The surface that this nanobody covered on its target, an OB domain-containing protein from a Candidatus Pacearchaeota archaeon, consisted mostly of strands, with a loop near the amino terminus alongside. It mixed basic side chains with aromatic and aliphatic patches. All structures and outcomes described here were computed, and no affinity was measured.

Target sequence: MPDEIKKRFTAFKLSLGLLSQGTIDFEQERFSRLILNNKEIVRVNIIATVVDKFVNEQGSYASVTIDDGTGNIRVKVFSDNIAMLKDLQLGDTLLVIGLLRHYNNELYILPEIIKQVDPRWLLARKLELQKEYGPSYETAMQKDTMSKASKPPQSSLSASSHTLSSPEPEITEEKIVDFIEPKEKTLREQVLEIIKEYEKEEGIDVDKLIMSLKAPVDNINSTIIELLEEGTIFEPRPGRLRIL

Starting nanobody: QVQLVESGGGPVEAGGSLRLSCAASGRTSKLLDMAWFRQAPGKEREFLSVLDVYIPDTSIADSVKGRFTMSRDPAKITVYLQMNGLKPEDTAVYYCAAISDVYGYSPYSEDGVDDWGQGTQVTVSS

A model of the two together, with the target as the first chain:
């Protein structure tokens, strides 16, 4: 039996607007915690409504966007954990308990517990937070402002840009492309082909990949991030991409 | 709860390279990060690097930045530590670590490690 029992961090009850007021603190150039009202926040307890859902083609990544009227945030799941989102639908009210994570200028939740709850919980939580935080509870801010509080040197590609742009345009576009027998390759296919061409060189540098494509840099970066999140490619070292 | 199997250690001459690997198995559904630590003779265990097991979010200690690189194989829960420009000072037992937040999330210190590998010896001769 260990002499010292580690303790889990408190799951703070917060609004999504309150999260946007926090200062992001980094440790070892990686997200460590959110500082809000002199509290160190690593784990959160959120009640919010599903406003978007995404599942990748491989079934290895899924997310929902939840909104509580003061802000929004993505809840991301990977691999075997995508089952946590399986039965969720737009409009469902959720209780989400999980860890705050930050990547590529995006704060998101990696869930430990997701439960569908009665929509009246939204009101109950609102009243509870108004009592604890007063007027600041309802400050609505974009997630992007939170990512500027404290920053490390960035050596990896941005993951958040493709997801911020979309109430599901990629899913819609994939259907259209799949049903229209186009000769043009999608950006995703183009990226994969180039990375595959460099297999004998153990991958390709991101800068060289970007220079090899005619698409806007932001679209290329979003595609790379999707492929990395899916596990279709990996980064054996910062700035280098390789097919799995 | 998570089993960690390290490989790739051994003797190497100064200036050489080694690639360590660590495969995770068992109850990996709650696995959050994997990390590398090392312990040189007579010293405390030292953090080297940590990586999110699902996305390419890594950190590496200043003492080895530029020489060591951590990476992952997303098809398996396997991480690697590529070690270049090895020096006699890098001689140590290298440990793989799993961070699952069973008792507390602290990815940068040994206190936050939930499961350890057995370690693999790296010996750098001058």
């Amino acid at each position: 039996m260990p002499d010292e029992i580690k303790k889990r961090f408190t799951a703070f009850k917060l609004s999504l607007g309150l999260l946007s007021q926090g200062t992001i603190d980094f440790e070892q150039e990686r997200f460590s915690r959110l500082i809000l009202n002199n509290k160190e926040i690593v784990r959160v307890n959120i009640i919010a409504t599903v406003v978007d859902k995404f599942v990748n083609e491989q079934g290895s990544y899924a997310s929902v966007t939840i909104d509580d009227g003061t802000g929004n945030i993505r809840v991301k799941v990977f691999s075997d954990n995508i089952a946590m989102l399986k039965d969720l639908q737009l409009g469902d009210t959720l209780l989400v308990i999980g860890l705050l994570r930050h990547y590529n200028n995006e704060l998101y939740i990696l869930p430990e517990i997701i439960k569908q709850v009665d929509p009246r919980w939204l009101l109950a939580r609102k009243l509870e937070l108004q009592k604890e935080y007063g007027p600041s509870y309802e400050t609505a801010m974009q997630k992007d402002t939170m990512s500027k509080a404290s920053k490390p040197p960035q050596s990896s590609l941005s993951a958040s840009s493709h997801t911020l742009s979309s109430p599901e345009p990629e899913i819609t576009e994939e259907k259209i492309v799949d049903f229209i027998e186009p000769k043009e390759k999608t950006l995703r296919e183009q990226v994969l082909e180039i990375i595959k061409e460099y297999e004998k060189e153990e991958g390709i540098d991101v800068d060289k990949l970007i220079m090899s494509l005619k698409a806007p840099v932001d679209n290329i970066n979003s595609t790379i991030i999707e492929l990395l999140e899916e596990g279709t490619i990996f980064e054996p070292r910062p700035g280098r991409l390789r097919i799995l | 709860q998570v089993q960690l199997v390290e490989s790739g250690g051994g003797p190497v001459e100064a200036g050489g390279s080694l690639r360590l690997s660590c495969a995770a198995s068992g109850r990996t559904s709650k696995l959050l990060d994997m990390a590398w630590f090392r312990q040189a003779p007579g010293k405390e265990r030292e953090f080297l690097s940590v990586l999110d097991v699902y996305i390419p979010d890594t950190s590496i200690a200043d003492s080895v930045k530029g020489r060591f690189t951590m990476s992952r194989d997303p098809a398996k829960i396997t991480v690697y530590l590529q070690m270049n420009g090895l020096k006699p000072e890098d001689t140590a037992v290298y440990y793989c670590a799993a961070i699952s937040d069973v008792y507390g999330y602290s990815p940068y210190s040994e206190d936050g490690v939930d499961d350890w590998g057995q370690g693999t010896q790296v010996t750098v001769s001058s």

Residues are numbered sequentially along each chain, without an antibody numbering scheme. The starting design served as the first lead, and each trial was built on and compared with the current lead.

Trial 1 made the CDR2 changes Val50→Phe, Asp52→Thr and Tyr54→Thr, and predicted binding was far weaker. Val50 had rested against target Arg30, Asp52 had formed a salt bridge with target Arg101, and Tyr54 had lain against target Phe78. The variant could not be placed reliably. Lost charge pairing or crowding by phenylalanine were plausible causes, but could not be separated.

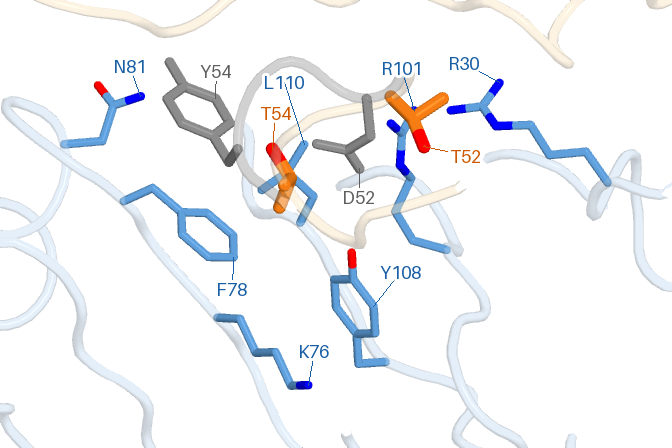
Tyr54→Thr and Asp52→Thr are overlaid on the earlier pose near target Phe78 and Arg101, with old side chains gray, new ones orange and target residues blue. Dashes in these pictures mark polar contacts in a single prediction; the description keeps to bonds found in a majority of the models.

With Asp33→Thr, Tyr54→Arg and Pro56→Tyr, trial 2 came out far behind in the prediction. Asp33, in CDR1, had paired with target Arg30 and Arg101, while Pro56 had met target Tyr103 through packing and a backbone hydrogen bond. No dependable pose emerged. Removing an acid and adding an arginine probably suited this basic surface poorly, although the bulky tyrosine may also have interfered.

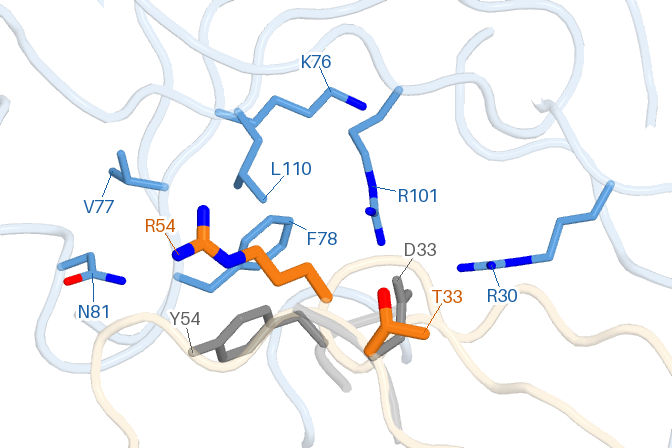
Tyr54→Arg and Asp33→Thr are overlaid on the earlier pose near target Arg30, Phe78 and Arg101.

Trial 3 changed only Gly104→Asp, in CDR3, and the modelled interaction got much stronger. Glycine had merely grazed target Lys7. Aspartate packed against target Lys7 and Phe9, its backbone hydrogen-bonded to that of Lys7, and binder Asp101 gained packing against target Arg8. Replacing flexible glycine may have steadied CDR3 along the target's amino-terminal loop, where an acid also suited the local positive charge. This variant became the current lead.

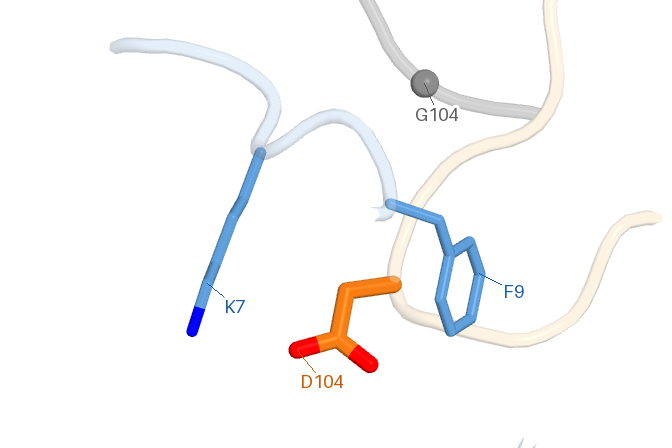
Gly104→Asp is shown in the new pose beside target Lys7 and Phe9.

Trial 4 combined Val102→Ala, Asp104→Glu and Gly112→Thr, and was favored by the calculation. Valine had packed against target Phe9, Val42 and Leu99. Alanine kept only Leu99 of these, but gained a main-chain hydrogen bond with the backbone of Phe9, perhaps because a smaller side chain let the chains approach. Glu104 preserved the aspartate's contacts, and Thr112, like glycine, scarcely reached target Lys6. Binder Ser106 lost a hydrogen bond to target Glu27. The three changes were carried forward, with the credit undivided.

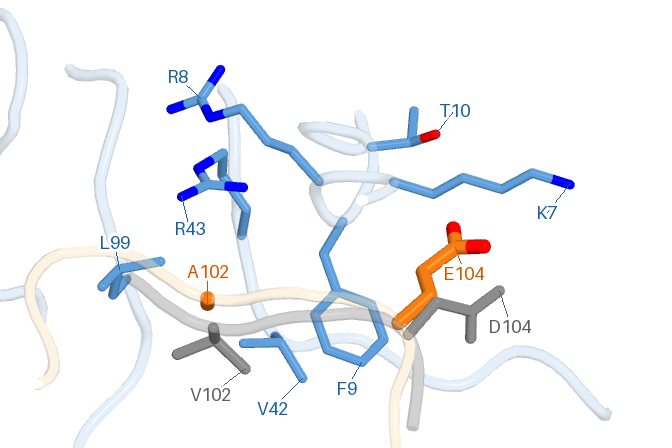
Val102→Ala and Asp104→Glu are shown with target Lys7, Phe9, Val42 and Leu99.

Predicted binding was weaker in trial 5, which introduced Tyr54→Val, Asp57→Ser and Ser59→Gly. Valine still reached target Phe78, but Ser57 offered target Arg30 a neutral hydrogen bond in place of a salt bridge. Gly59 gave up the serine's hydrogen bond to the target Gln28 backbone and its packing on Arg30. The pose shifted, and new contacts, from binder Phe47 to Gln28 and binder Asp114 to target Lys6, evidently did not compensate.

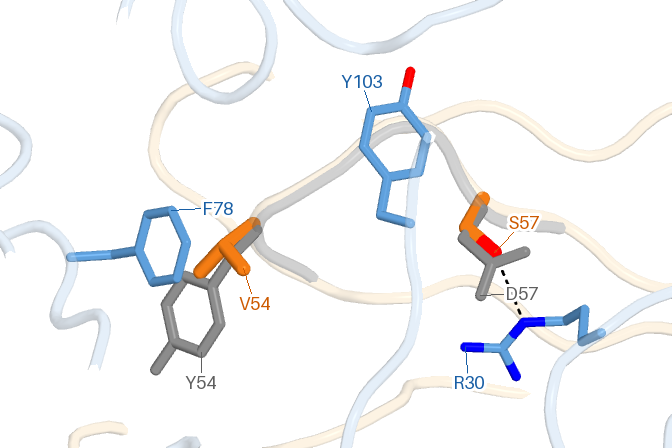
Asp57→Ser and Tyr54→Val are shown in the new pose with target Arg30, Phe78 and Tyr103.

Trial 6, comprising Tyr54→His, Tyr103→Lys and Val113→Ile, was strongly disfavored by the calculation. Histidine maintained contact with target Phe78. Binder Tyr103 had packed against target Lys6 and Arg8, whereas lysine, possibly repelled by them, made only glancing contacts. Ile113 lost the valine's backbone hydrogen bond to Lys6. The binder moved, and despite new contacts with target Phe9 and Arg33, the backbone pairing of binder Ala102 and Glu104 disappeared.

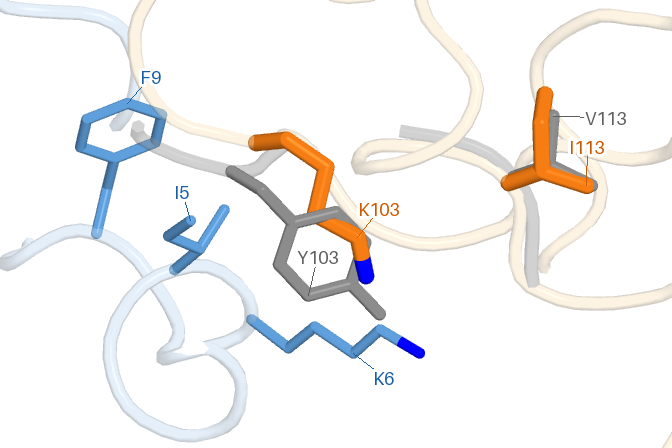
Tyr103→Lys and Val113→Ile are shown in the new pose near target Lys6 and Phe9.

In trial 7, Asp57→Leu, Ser59→Arg and Tyr103→Ser made the modelled interaction much weaker, and no reliable pose was found. Leucine could not reproduce the salt bridge to target Arg30, and Arg59 placed a positive charge at a position that had touched the same arginine. Serine also removed the ring that had lain against target Lys6 and Arg8. Any of these could have contributed.

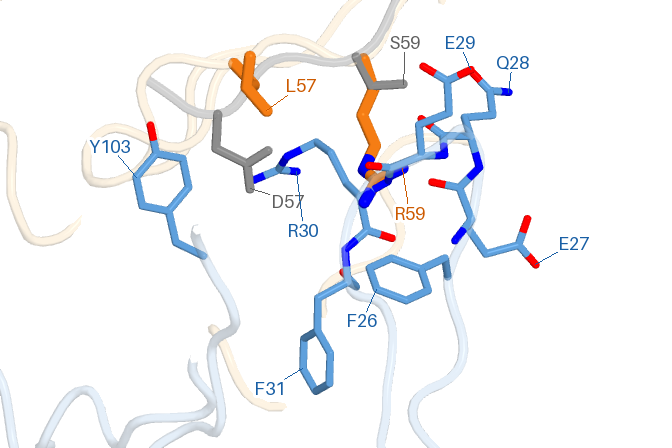
Asp57→Leu and Ser59→Arg are overlaid on the earlier pose near target Gln28, Arg30 and Tyr103.

Pro56→Ser, Asp57→Ser and Val113→Leu left trial 8 far behind in the prediction. Ser56 lost the proline's packing on target Tyr103, and Ser57 hardly reached target Arg30. Leu113 retained the backbone hydrogen bond to target Lys6, which suggested that the trouble lay mainly in CDR2. In the shifted pose, binder Asp114 paired with Lys6 while binder Tyr105 lost contact with it.

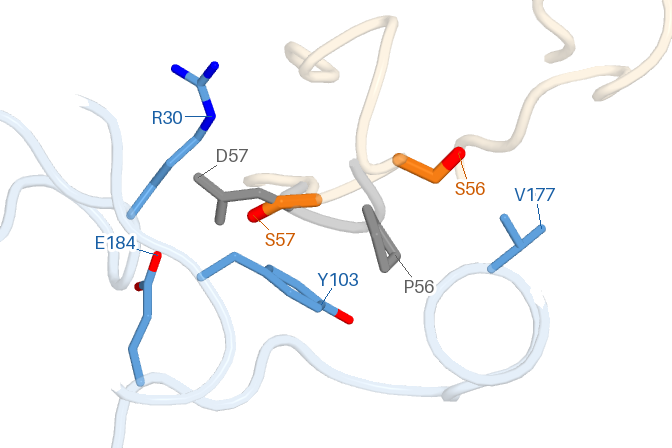
Asp57→Ser and Pro56→Ser are shown in the new pose with target Arg30 and Tyr103.

Trial 9 brought together Asp57→Leu, Ser59→Thr and Tyr108→Leu, and predicted binding was again far weaker. Binder Tyr108 had packed against target Glu27 and Gln28 and hydrogen-bonded to the Glu27 backbone. Leucine had neither its ring nor its hydroxyl, and the acid facing target Arg30 was also gone. The variant's placement was too uncertain to reveal new contacts.

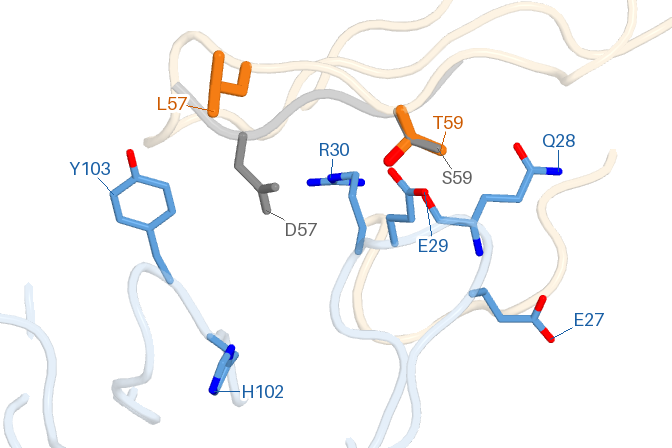
Asp57→Leu and Ser59→Thr are overlaid on the earlier pose near target Gln28, Arg30 and Tyr103.

The single change in trial 10, Leu32→Pro, was heavily disfavored by the calculation. Leucine had made a hydrophobic contact with target Leu99, and the variant had no convincing pose. Proline, being shorter and restricting the backbone, may have both removed that contact and distorted CDR1 beside binder Asp33.

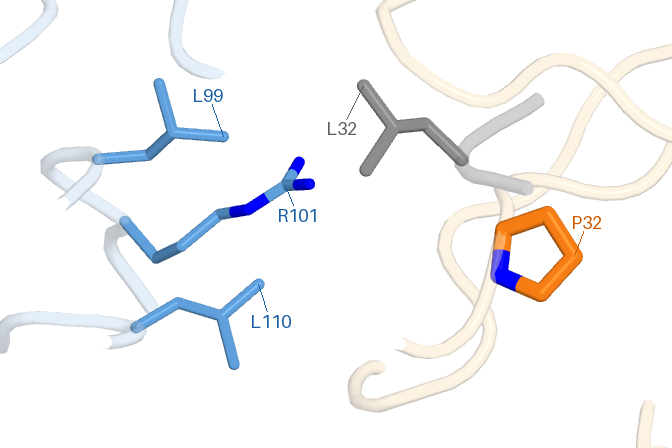
Leu32→Pro is shown with target Leu99, Arg101 and Leu110.

Trial 11 tested Ser29→Asp, Tyr54→Thr and Pro107→Ala, and came out behind in the prediction. Asp29 kept the backbone hydrogen bond to target Asn81, and Thr54 still touched target Phe78. Alanine, however, only brushed target Glu27, against which proline had packed, and binder Asp57 lost its packing on target Tyr103. Smaller side chains probably covered the surface less well.

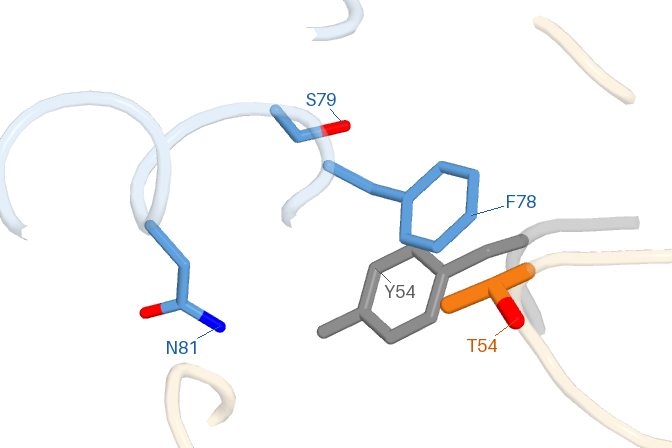
Tyr54→Thr is shown beside target Phe78, Ser79 and Asn81.

In trial 12, Asp111→Pro alone made predicted binding much weaker. The aspartate's backbone had hydrogen-bonded to target Lys6, and the variant could not be positioned with confidence. Proline lacks an amide hydrogen and limits backbone rotation, so it may have upset this bond or the shape of CDR3.

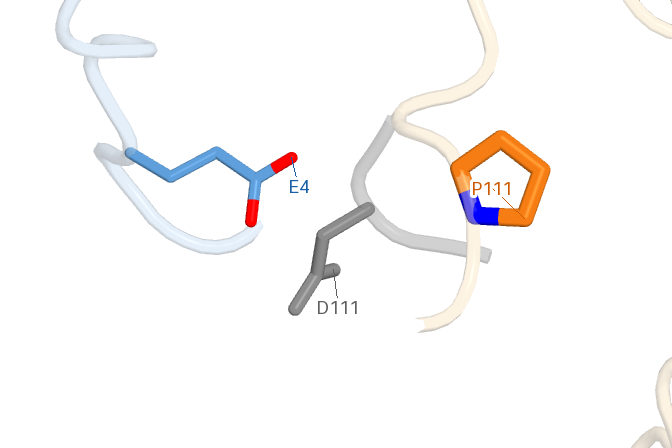
Asp111→Pro is overlaid on the earlier pose near target Glu4.

The modelled interaction got far weaker with Glu104→Ile in trial 13. Isoleucine still packed on target Phe9, but lost the backbone pairing with target Lys7 and engaged target Ser32 and Arg33 instead. As the pose shifted, binder Asp101 lost its salt bridge to target Arg43 and its packing on Arg8. Simply replacing glycine was therefore not enough, and the site appeared to prefer an acid to a branched hydrophobic residue.

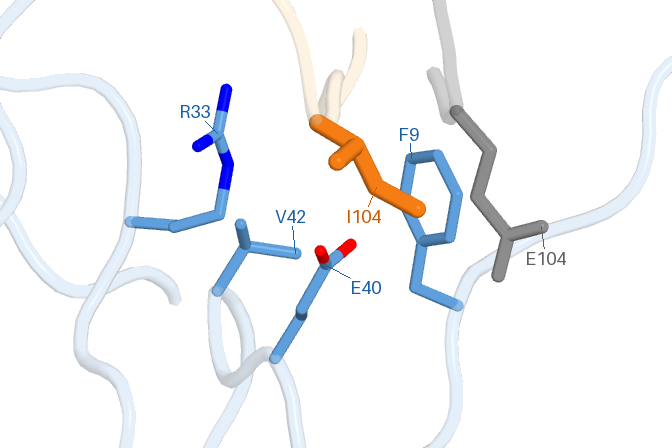
Glu104→Ile is shown in the new pose with target Phe9, Arg33 and Val42.

Trial 14 introduced Asp33→Trp, Asp101→Trp and Asp111→Lys, and fell far behind in the prediction. Trp33 lost the salt bridges to target Arg30 and Arg101. Trp101 still packed on target Arg8 but could not pair with its charge or that of Arg43. Lys111 kept the backbone bond to target Lys6. The binder moved, losing packing on target Phe78, Leu99 and Tyr103, consistent with the acids having anchored it.

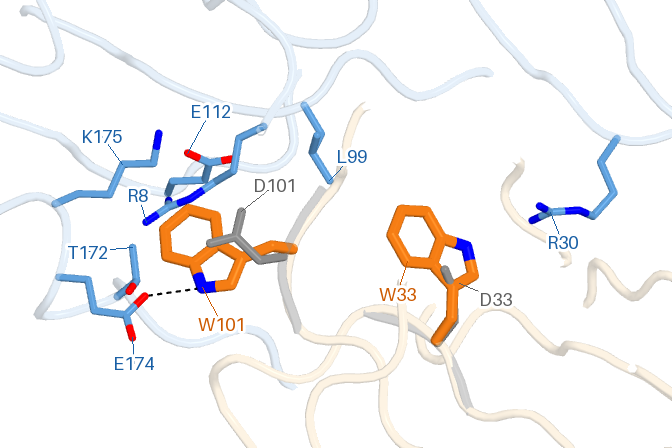
Asp101→Trp and Asp33→Trp are shown in the new pose near target Arg8, Arg30 and Leu99.

With Ile55→Val, Pro107→Ile and Asp111→Asn in trial 15, predicted binding was stronger. Val55 preserved packing on target Phe78 and Tyr103, and Asn111 preserved the backbone bond to target Lys6. Ile107 extended the proline's packing from target Glu27 to Arg30 and Ser32, and added a backbone hydrogen bond to Glu27. Binder Leu32, Tyr105 and Ser106 gained hydrogen bonds to target Arg101, Arg33 and Glu27, respectively, while binder Asp57 lost packing on Arg30 and Ser59 its bond to target Gln28. Ile107 seemed the likeliest contributor, though it was not tested alone. All three changes entered the current lead.

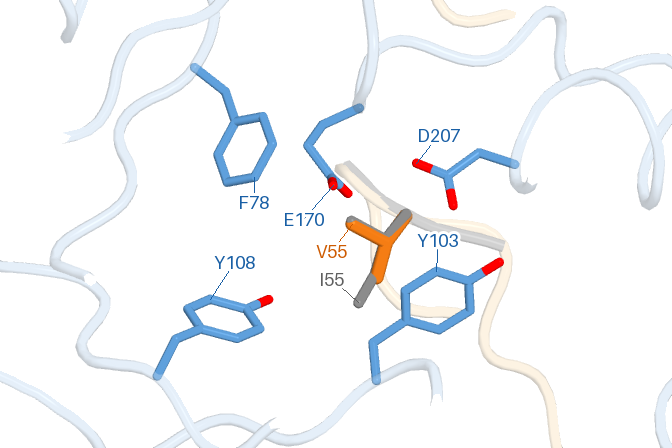
Ile55→Val is shown in the new pose with target Phe78, Tyr103 and Tyr108.

Trial 16 made the lone change Pro56→Trp, which the calculation strongly disfavored. Proline had packed against target Tyr103, and the variant gave no trustworthy pose. Tryptophan may have been too large, or CDR2 may have needed proline's rigidity, which would also fit the serine and tyrosine variants.

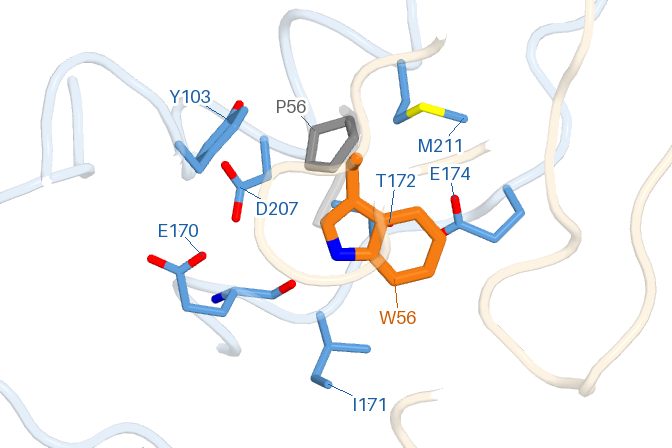
Pro56→Trp is overlaid on the earlier pose near target Tyr103.

The best design overall was that of trial 15, with a confidently modelled interface and predicted binding far stronger than at the start. It carried Ile55→Val, Val102→Ala, Gly104→Glu, Pro107→Ile, Asp111→Asn and Gly112→Thr.

Final nanobody: QVQLVESGGGPVEAGGSLRLSCAASGRTSKLLDMAWFRQAPGKEREFLSVLDVYVPDTSIADSVKGRFTMSRDPAKITVYLQMNGLKPEDTAVYYCAAISDAYEYSIYSENTVDDWGQGTQVTVSS

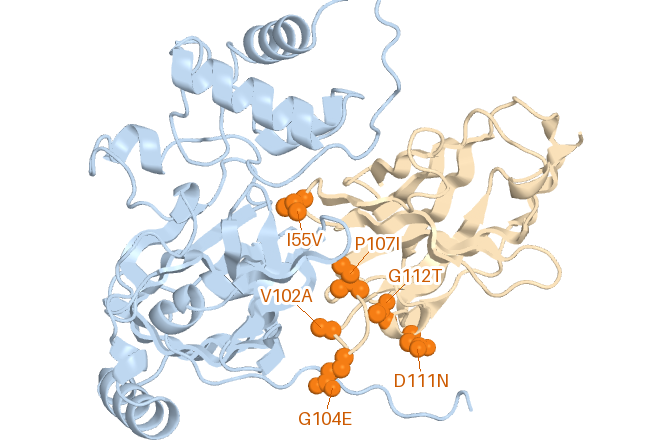
The whole final complex is shown with the target pale blue, the binder pale orange and the side chains that differ from the start as orange spheres.

The predictions favored a binder that met this target's arginines with acids: Asp33, Asp52 and Asp57 against target Arg30 and Arg101, and Asp101 against target Arg8 and Arg43. Around these they favored hydrophobic packing, with binder Leu32 on target Leu99, and binder Tyr54, Val55 and Pro56 on target Phe78 and Tyr103. In CDR3, the preferred arrangement paired the backbones of a small residue at 102 and an acid at 104 with target Phe9 and Lys7, kept tyrosines at 103 and 108, and laid Ile107 against target Glu27, Arg30 and Ser32. Several of these preferences rested on grouped changes. The calculation most directly disfavored proline at binder position 32 or 111, tryptophan at 56 and isoleucine at 104, and it also disfavored every combination that removed an acid paired with a target arginine.